The target is ribosome-binding factor A.

Target sequence: MDSLRTTKISRLLQKELGELFRLETQKMRGMMISVTEVRVSPDLSIARVYLSIFPEDNSKAVIKAIQERAATVRFDLGKQVGSQLRKIPELIFHLDTSISYAERIDELLRQNPTSPVSEDEEQ

Starting antibody Fv, with heavy (HC) and light (LC) chains each numbered sequentially: VH: QVQLVQSGAEVKKPGASVKVSCKAFGYTFTGSNIHWVRQAPGQGLEWVGWIILVIGRTNYAQKFQGRVTMTRDTSISTAYMELSRLRSDDTAVYYCARVGWFSKENIIWGQGTMVTVSS VL: DIQMTQSPSSVSASVGDRVTIACRASESILNELNWYQQRPGKAPQLLIYAASSLQSGVPSRFSGSGSGTDFTLTINSLQPEDFATYYCQQDYIEDWTFGGGTKLEIK

Structure prediction before any mutation:
């Protein structure tokens, strides 16, 4: 089924892109980039990649910088998934601002129950 | 293809400051980071610090804390290193080196800027 | 910080010789080691990245090996243009450190 196939591919791409961004930002202390969602077109021509960026102050500039490197990211992605996909989609990056403040607070509380007031981290 | 062009040689007196520029050509500026490395005459390479170009965050070698400032102007694809309270042992060639995101082979060096500090 | 110890500090060799340069890190840097060539009056130029990967345009007589703490640059069949200074450098962390250099001189 095309929808089942695109869902499976979206999950694969989310996993592999998440790892690429994790490795890239690991050396850049104080910046985090997470892949929150990938939406793949049915013909595999385009993948829309949604990113959560911390700190948020420069998130639009970071998205633009990543988009300008999209061909390099796509090349690296192809090395990871080329045995599983015959066509590697073009990558379009979007800033994901849909992650709620409550979801951020919940994650901080699970990691550190005595953490500072997280509500002042609102976007 | 990618090229970094640095500002010209500087002669300074002790106590002065110097500001070296590093202009990028042929590549996206903010999808990379800039390291600054110096080399005193007849000596090895010494890391000074670096800047994440897109956000302007810096990290300096402890030796240079309080004397070095790294900045950038993304509108003209240029990074800067300013070293203050110069001493004679700051005499060196100062290099910028660019590291592109997502590719380990993307380390490109500028041609170097000779800074001479003498009385 | 991560200290890089490079040996020897200098080598005298003839065209056609095989030269081996060693680099040791004070702690594991996995494979995050680069080798540079620097000719007099010029900027360093990348030869090898990720311990063993040859930079584009670099002759195949250059090779790198090692992981963890011990690394080696090998130049097979030395050419006249190979007389230069060679540096190892770790980029495992953002705070780069370099080896002391190895000056390769014509005998």
């Amino acid at each position: 089924m095309d929808s089942l196939r695109t869902t499976k591919i979206s999950r694969l791409l989310q996993k592999e892109l998440g790892e690429l961004f994790r490795l890239e930002t690991q050396k850049m202390r104080g910046m985090m980039i997470s892949v929150t969602e990938v939406r793949v077109s049915p013909d595999l021509s385009i993948a829309r990649v949604y990113l959560s960026i911390f700190p948020e102050d420069n998130s639009k500039a970071v998205i633009k910088a990543i988009q300008e490197r999209a061909a390099t990211v796509r090349f690296d992605l192809g090395k990871q998934v080329g045995s599983q996909l015959r066509k590697i989609p073009e990558l379009i990056f979007h800033l994901d601002t849909s992650i709620s403040y409550a979801e951020r607070i919940d994650e901080l509380l699970r990691q550190n129950p005595t953490s500072p007031v997280s509500e002042d981290e609102e976007q | 293809q990618v090229q970094l062009v640095q500002s010209g040689a500087e002669v300074k007196k002790p106590g002065a400051s110097v500001k070296v520029s590093c202009k990028a050509f042929g590549y996206t500026f903010t999808g990379s980071n800039i390291h600054w490395v110096r080399q005193a005459p007849g000596q090895g390479l010494e890391w000074v610090g670096w800047i994440i170009l897109v956000i302007g965050r810096t990290n300096y070698a402890q030796k240079f804390q309080g004397r070095v400032t790294m900045t950038r102007d993304t509108s003209i694809s240029t990074a800067y290193m300013e070293l203050s309270r110069l001493r004679s042992d700051d005499t060196a060639v100062y290099y910028c080196a660019r590291v592109g995101w997502f590719s380990k082979e993307n380390i490109i060096w500028g041609q170097g800027t000779m800074v001479t500090v003498s009385s | 910080d991560i200290q890089m110890t490079q040996s020897p500090s200098s080598v005298s060799a003839s065209v056609g010789d095989r030269v081996t340069i060693a680099c040791r890190a004070s702690e594991s840097i996995l494979n995050e080691l680069n080798w540079y060539q620097q000719r007099p009056g010029k900027a360093p130029q990348l030869l090898i990245y990720a311990a063993s990967s040859l930079q584009s345009g670099v002759p195949s007589r250059f090779s790198g090996s090692g992981s963890g703490t011990d690394f080696t640059l090998t130049i097979n069949s030395l050419q006249p243009e190979d007389f230069a200074t060679y540096y190892c450098q770790q980029d495992y962390i953002e705070d780069w450190t370099f080896g002391g250099g190895t000056k390769l001189e014509i005998k």

All structures and effects on binding described here are computed by a model, not measured.

The first step makes the change HC S103T in CDR-H3, where the serine only grazes target R69 and T72. Predicted binding remains comparable, so the starting design stays as the reference, the best design so far. The threonine rests against target T72, but that small extra contact appears to add little.

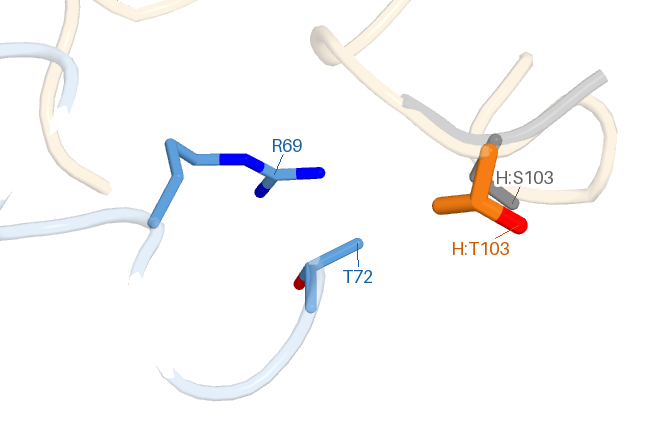
HC S103T beside target R69 and T72, with the old side chain in gray, the new one in orange and target residues in blue. These views use one predicted model apiece and draw its polar contacts as dashes; the text follows the consensus of the predictions, so the two can differ.

Next comes HC W101R in the same loop. The tryptophan lies against target E24, M28, M31, A65 and I66, and its backbone hydrogen-bonds to target R69. In this variant, the modelled bond with the target is far weaker than in the reference. The model can no longer place the antibody with confidence. A flexible, charged arginine is probably a poor substitute for a broad ring on this mostly nonpolar patch.

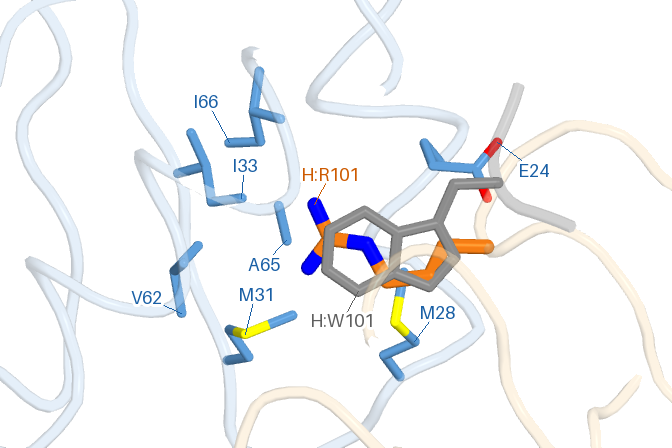
HC W101R, overlaid on the reference pose, with target M28, M31, A65 and I66.

HC T28R replaces a CDR-H1 threonine that leans on target E68. The predicted verdict is neutral, and the change is not kept. Arginine preserves the contact and adds a salt bridge to target E68, perhaps gaining only about as much as the two charges lose by shedding water.

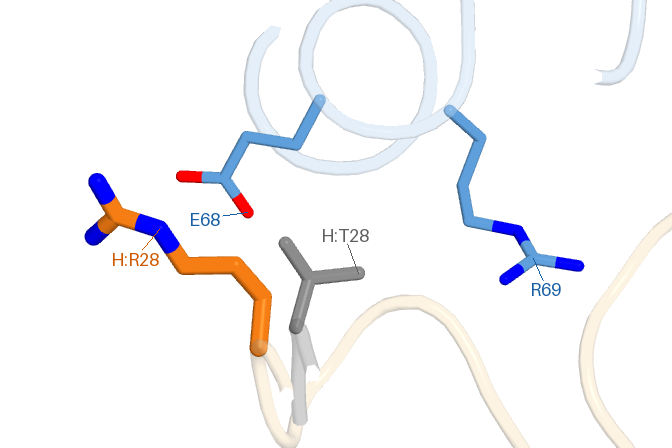
HC T28R near target E68 and R69.

The following step combines HC G31Y/I55S/R57Y. HC G31 in CDR-H1 just brushes target A65 and R69. In CDR-H2, HC I55 contacts target M31 and N58, while HC R57 rests on target G30 and hydrogen-bonds to the backbone of target R29. Computed binding deteriorates sharply. No reliable arrangement of the complex emerges, so crowding by a tyrosine and loss of the isoleucine's packing both remain possible causes.

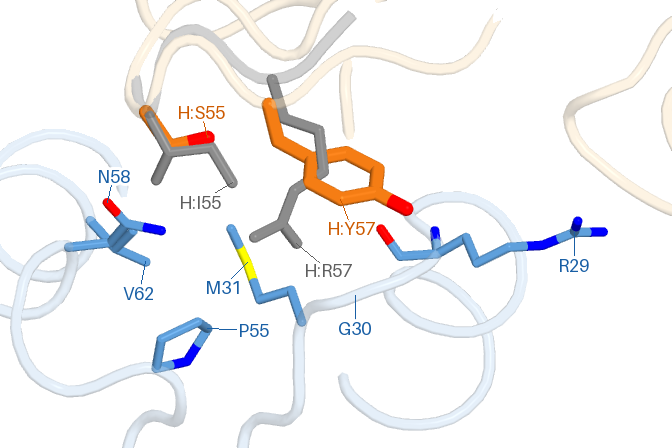
HC I55S/R57Y with target R29, G30, M31 and N58.

HC G31E/N33Y with LC E94G revisits that glycine. It also replaces HC N33, which scarcely reaches target M28, and LC E94 in CDR-L3, which forms a salt bridge with target R29. This variant is predicted to hold the target more weakly than the reference does.

HC E31 pairs with target R69 but sits near the like-charged target E68, and HC Y33 contacts target M28 and hydrogen-bonds to target E24. HC I52 also gains contact with target M31. However, target R29 loses both its salt bridge and its hydrogen bond from HC R57, and HC W101 leaves target A65. These losses and the repulsion plausibly outweigh the gains.

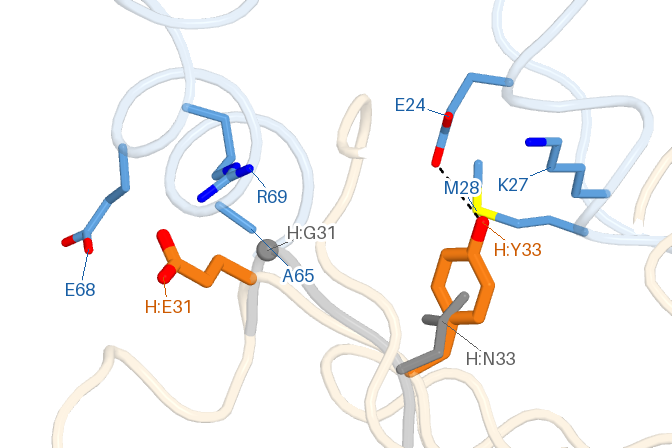
HC G31E/N33Y with target E24, M28, E68 and R69.

HC W101E/F102H with LC E94Y alters the tryptophan on the nonpolar patch, its neighbor, and the partner of target R29. HC F102 sits against target F21, E24 and V73, with a backbone hydrogen bond to that glutamate. The computed verdict is strongly unfavorable, and the binding geometry becomes uncertain. Putting polar side chains on nonpolar surface is a likely cause, though this step cannot separate the changes.

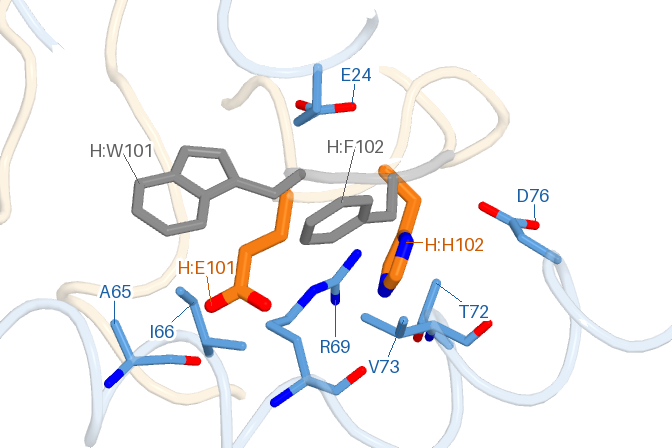
HC W101E/F102H, overlaid on the reference pose, with target E24, I66, R69 and V73.

HC N59Q lengthens a CDR-H2 side chain that skims target R29. Expected binding is about the same, and the reference stands. The glutamine finds no lasting contact, suggesting that this position is peripheral.

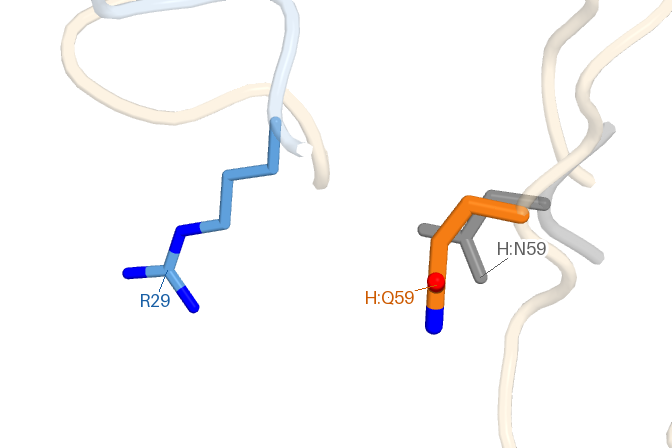
HC N59Q beside target R29.

HC F102H now appears alone, replacing the ring that meets target F21, E24 and V73. The predicted association is far weaker than in the reference, and the model settles on no dependable placement. This change is therefore damaging by itself. Histidine is aromatic but smaller and more polar, so the site seems to need a hydrophobic ring.

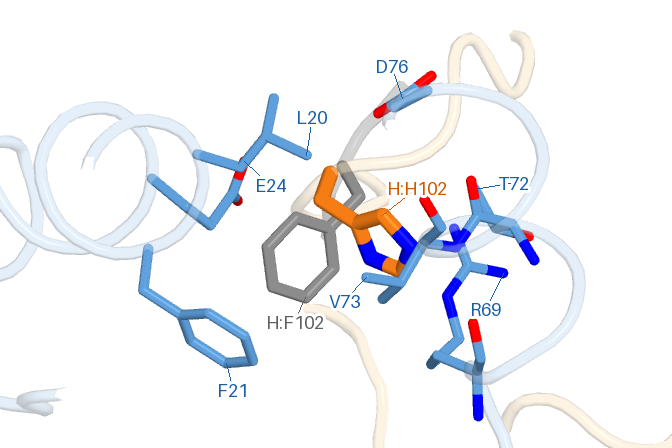
HC F102H, overlaid on the reference pose, with target F21, E24 and V73.

HC Y27W exchanges a CDR-H1 tyrosine that hydrogen-bonds to target R69. The modelled verdict is neutral, so the tyrosine stays. Tryptophan makes no persistent contact with the target, which implies that the hydrogen bond contributes little.

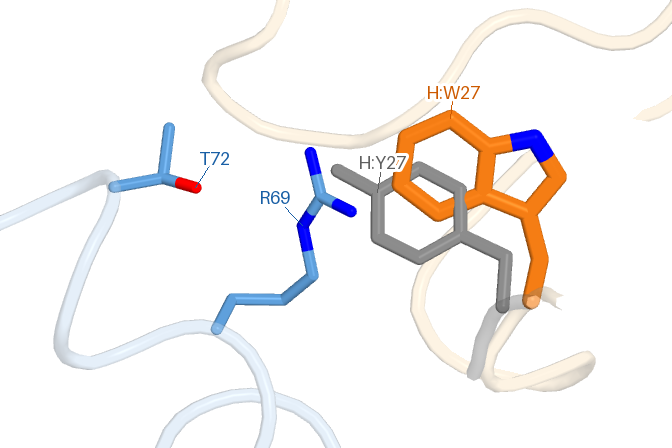
HC Y27W near target R69 and T72.

HC Y27R/R57L/G100I spans all three heavy-chain loops. It replaces that same tyrosine, the arginine that meets target R29 and G30, and a CDR-H3 glycine in faint contact with target E24 and R69. Predicted binding improves, and all three changes pass into the new reference.

HC R27 has no stable target contact, HC L57 keeps the contact with target G30 without the hydrogen bond, and HC I100 lies against target R69. That arginine also gains a hydrogen bond from HC S103 and is no longer close to the positive HC R98, while LC E94 gains contact with target K27. A better environment for target R69 may explain the gain, but no single change can be credited.

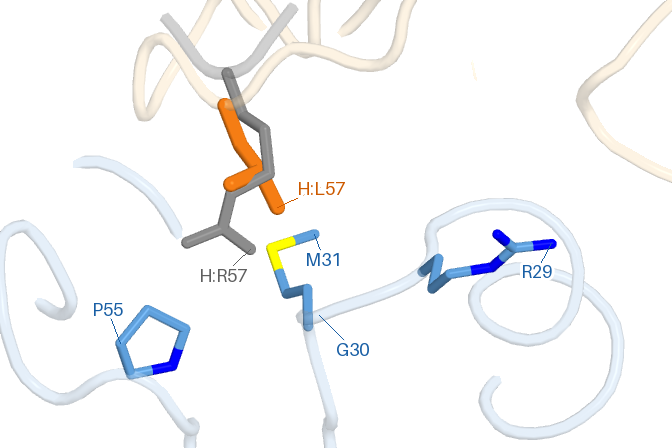
HC R57L with target R29, G30, M31 and P55.

On this background comes HC W50K/I52W with LC E32Q. In CDR-H2, HC W50 touches target M28, and HC I52 touches target M28 and M31. LC E32 in CDR-L1 forms a salt bridge with target K27. The variant's computed hold on the target is far weaker than that of the reference.

HC W52 retains both methionine contacts, but HC K50 hardly reaches the target, and LC Q32 offers target K27 only a hydrogen bond. LC D91 loses its backbone hydrogen bond to that lysine, and HC I55 and HC S103 lose contacts too, although LC E94 gains a hydrogen bond to the backbone of target R29. Poorer cover for target M28 and less negative charge around target K27 probably both contribute.

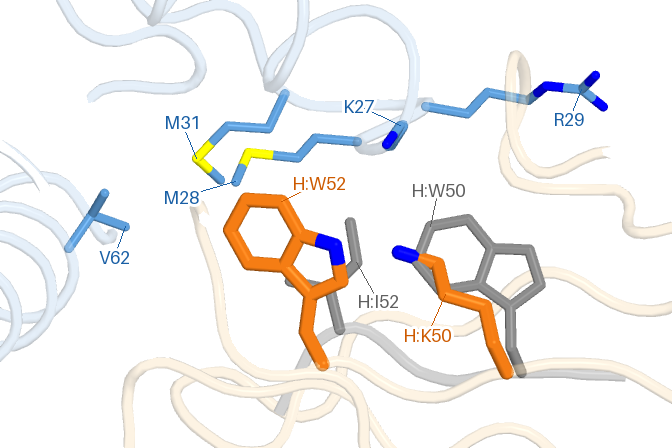
HC W50K/I52W with target K27, M28 and M31.

Another step joins HC N33F/W101L with LC Y92W. HC N33 and LC Y92 only graze target M28 and K27, respectively, whereas HC W101 covers target M28, M31, A65 and I66. The predicted verdict is strongly unfavorable, with no trustworthy complex to inspect. Leucine may be too small to replace the tryptophan despite being hydrophobic, but the two enlarged side chains could also interfere.

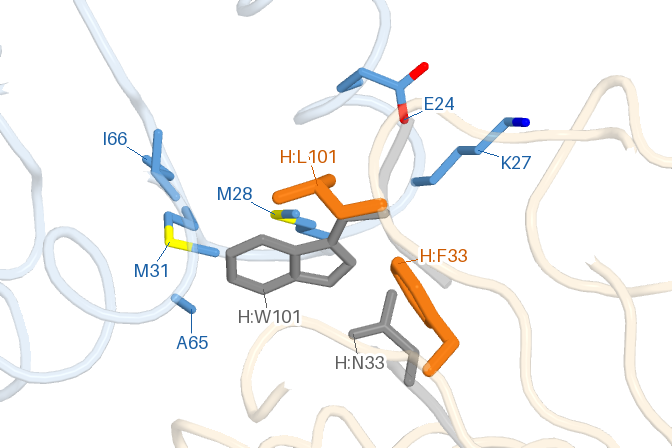
HC N33F/W101L with target M28, M31, A65 and I66.

HC I55H changes an isoleucine that rests on target M31 in the reference. Modelled binding deteriorates greatly. Yet the histidine touches target M31, P55, N58 and V62 and hydrogen-bonds to the backbone of target D57, while HC L57 reaches target P55. These contacts do not explain the result, though burying a polar ring may carry a cost.

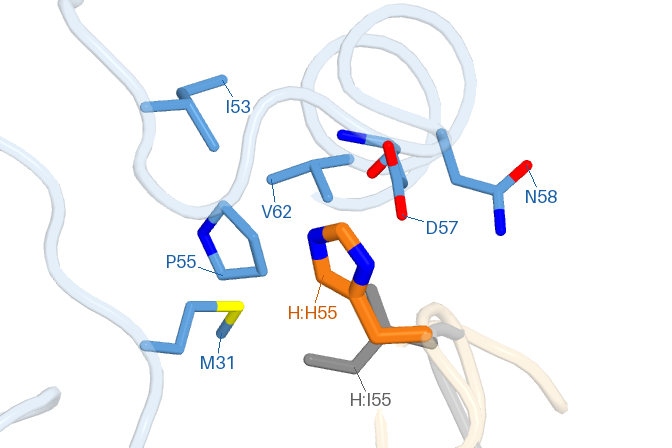
HC I55H among target M31, P55, D57, N58 and V62.

HC G31N adds a side chain where glycine brushes target A65 and R69. The bond with the target is predicted to be stronger than in the reference, and the change is kept. Asparagine settles against both residues and hydrogen-bonds to target E68, although HC S103 loses its hydrogen bond to target R69. A compact, neutral amide probably fits here without tyrosine's bulk or glutamate's charge, though those two appear only alongside other changes.

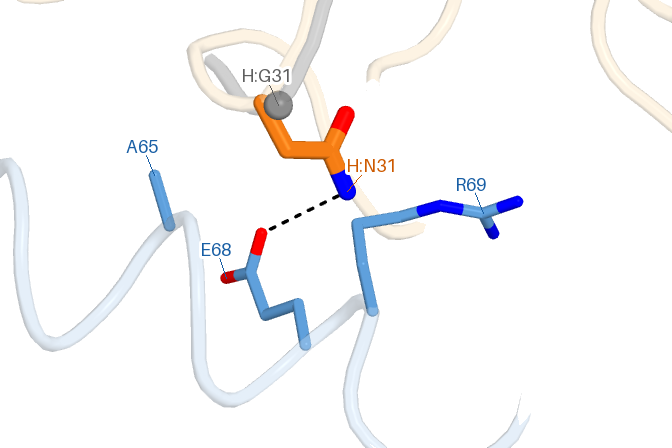
HC G31N with target A65, E68 and R69.

The best design overall carries HC Y27R/G31N/R57L/G100I and an unchanged LC. It is predicted to bind far better than the starting design, with a confidently modelled interface.

Final sequence: VH: QVQLVQSGAEVKKPGASVKVSCKAFGRTFTNSNIHWVRQAPGQGLEWVGWIILVIGLTNYAQKFQGRVTMTRDTSISTAYMELSRLRSDDTAVYYCARVIWFSKENIIWGQGTMVTVSS VL: DIQMTQSPSSVSASVGDRVTIACRASESILNELNWYQQRPGKAPQLLIYAASSLQSGVPSRFSGSGSGTDFTLTINSLQPEDFATYYCQQDYIEDWTFGGGTKLEIK

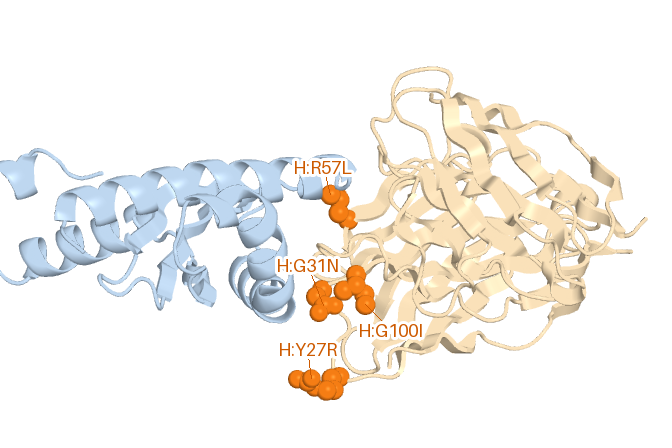
The whole final complex, with the target in pale blue, the binder in pale orange and side chains that differ from the start as orange spheres.

For this target, the predictions favor a core of large hydrophobic rings: HC W101 over target M28, M31, V62, A65 and I66, and HC F102 against target F21 and V73. Nonpolar HC W50, I52, V54 and I55 extend that surface, while acidic LC E32, D91 and E94 complement target K27 and R29. Beside target E68 and R69, the model prefers a small hydrogen-bonding side chain, HC N31. It also favors aliphatic HC L57 and I100 together with HC R27, with support only for the set.

The predictions argue against a charge at HC 101 or histidine at HC 55 or 102 and, less directly, against giving up HC W50 or the light-chain salt bridges. The single changes tried at HC 27, 28, 59 and 103 make little difference. Extra contacts alone do not ensure better predicted binding, and keeping the target's nonpolar patch covered by nonpolar side chains appears to matter most.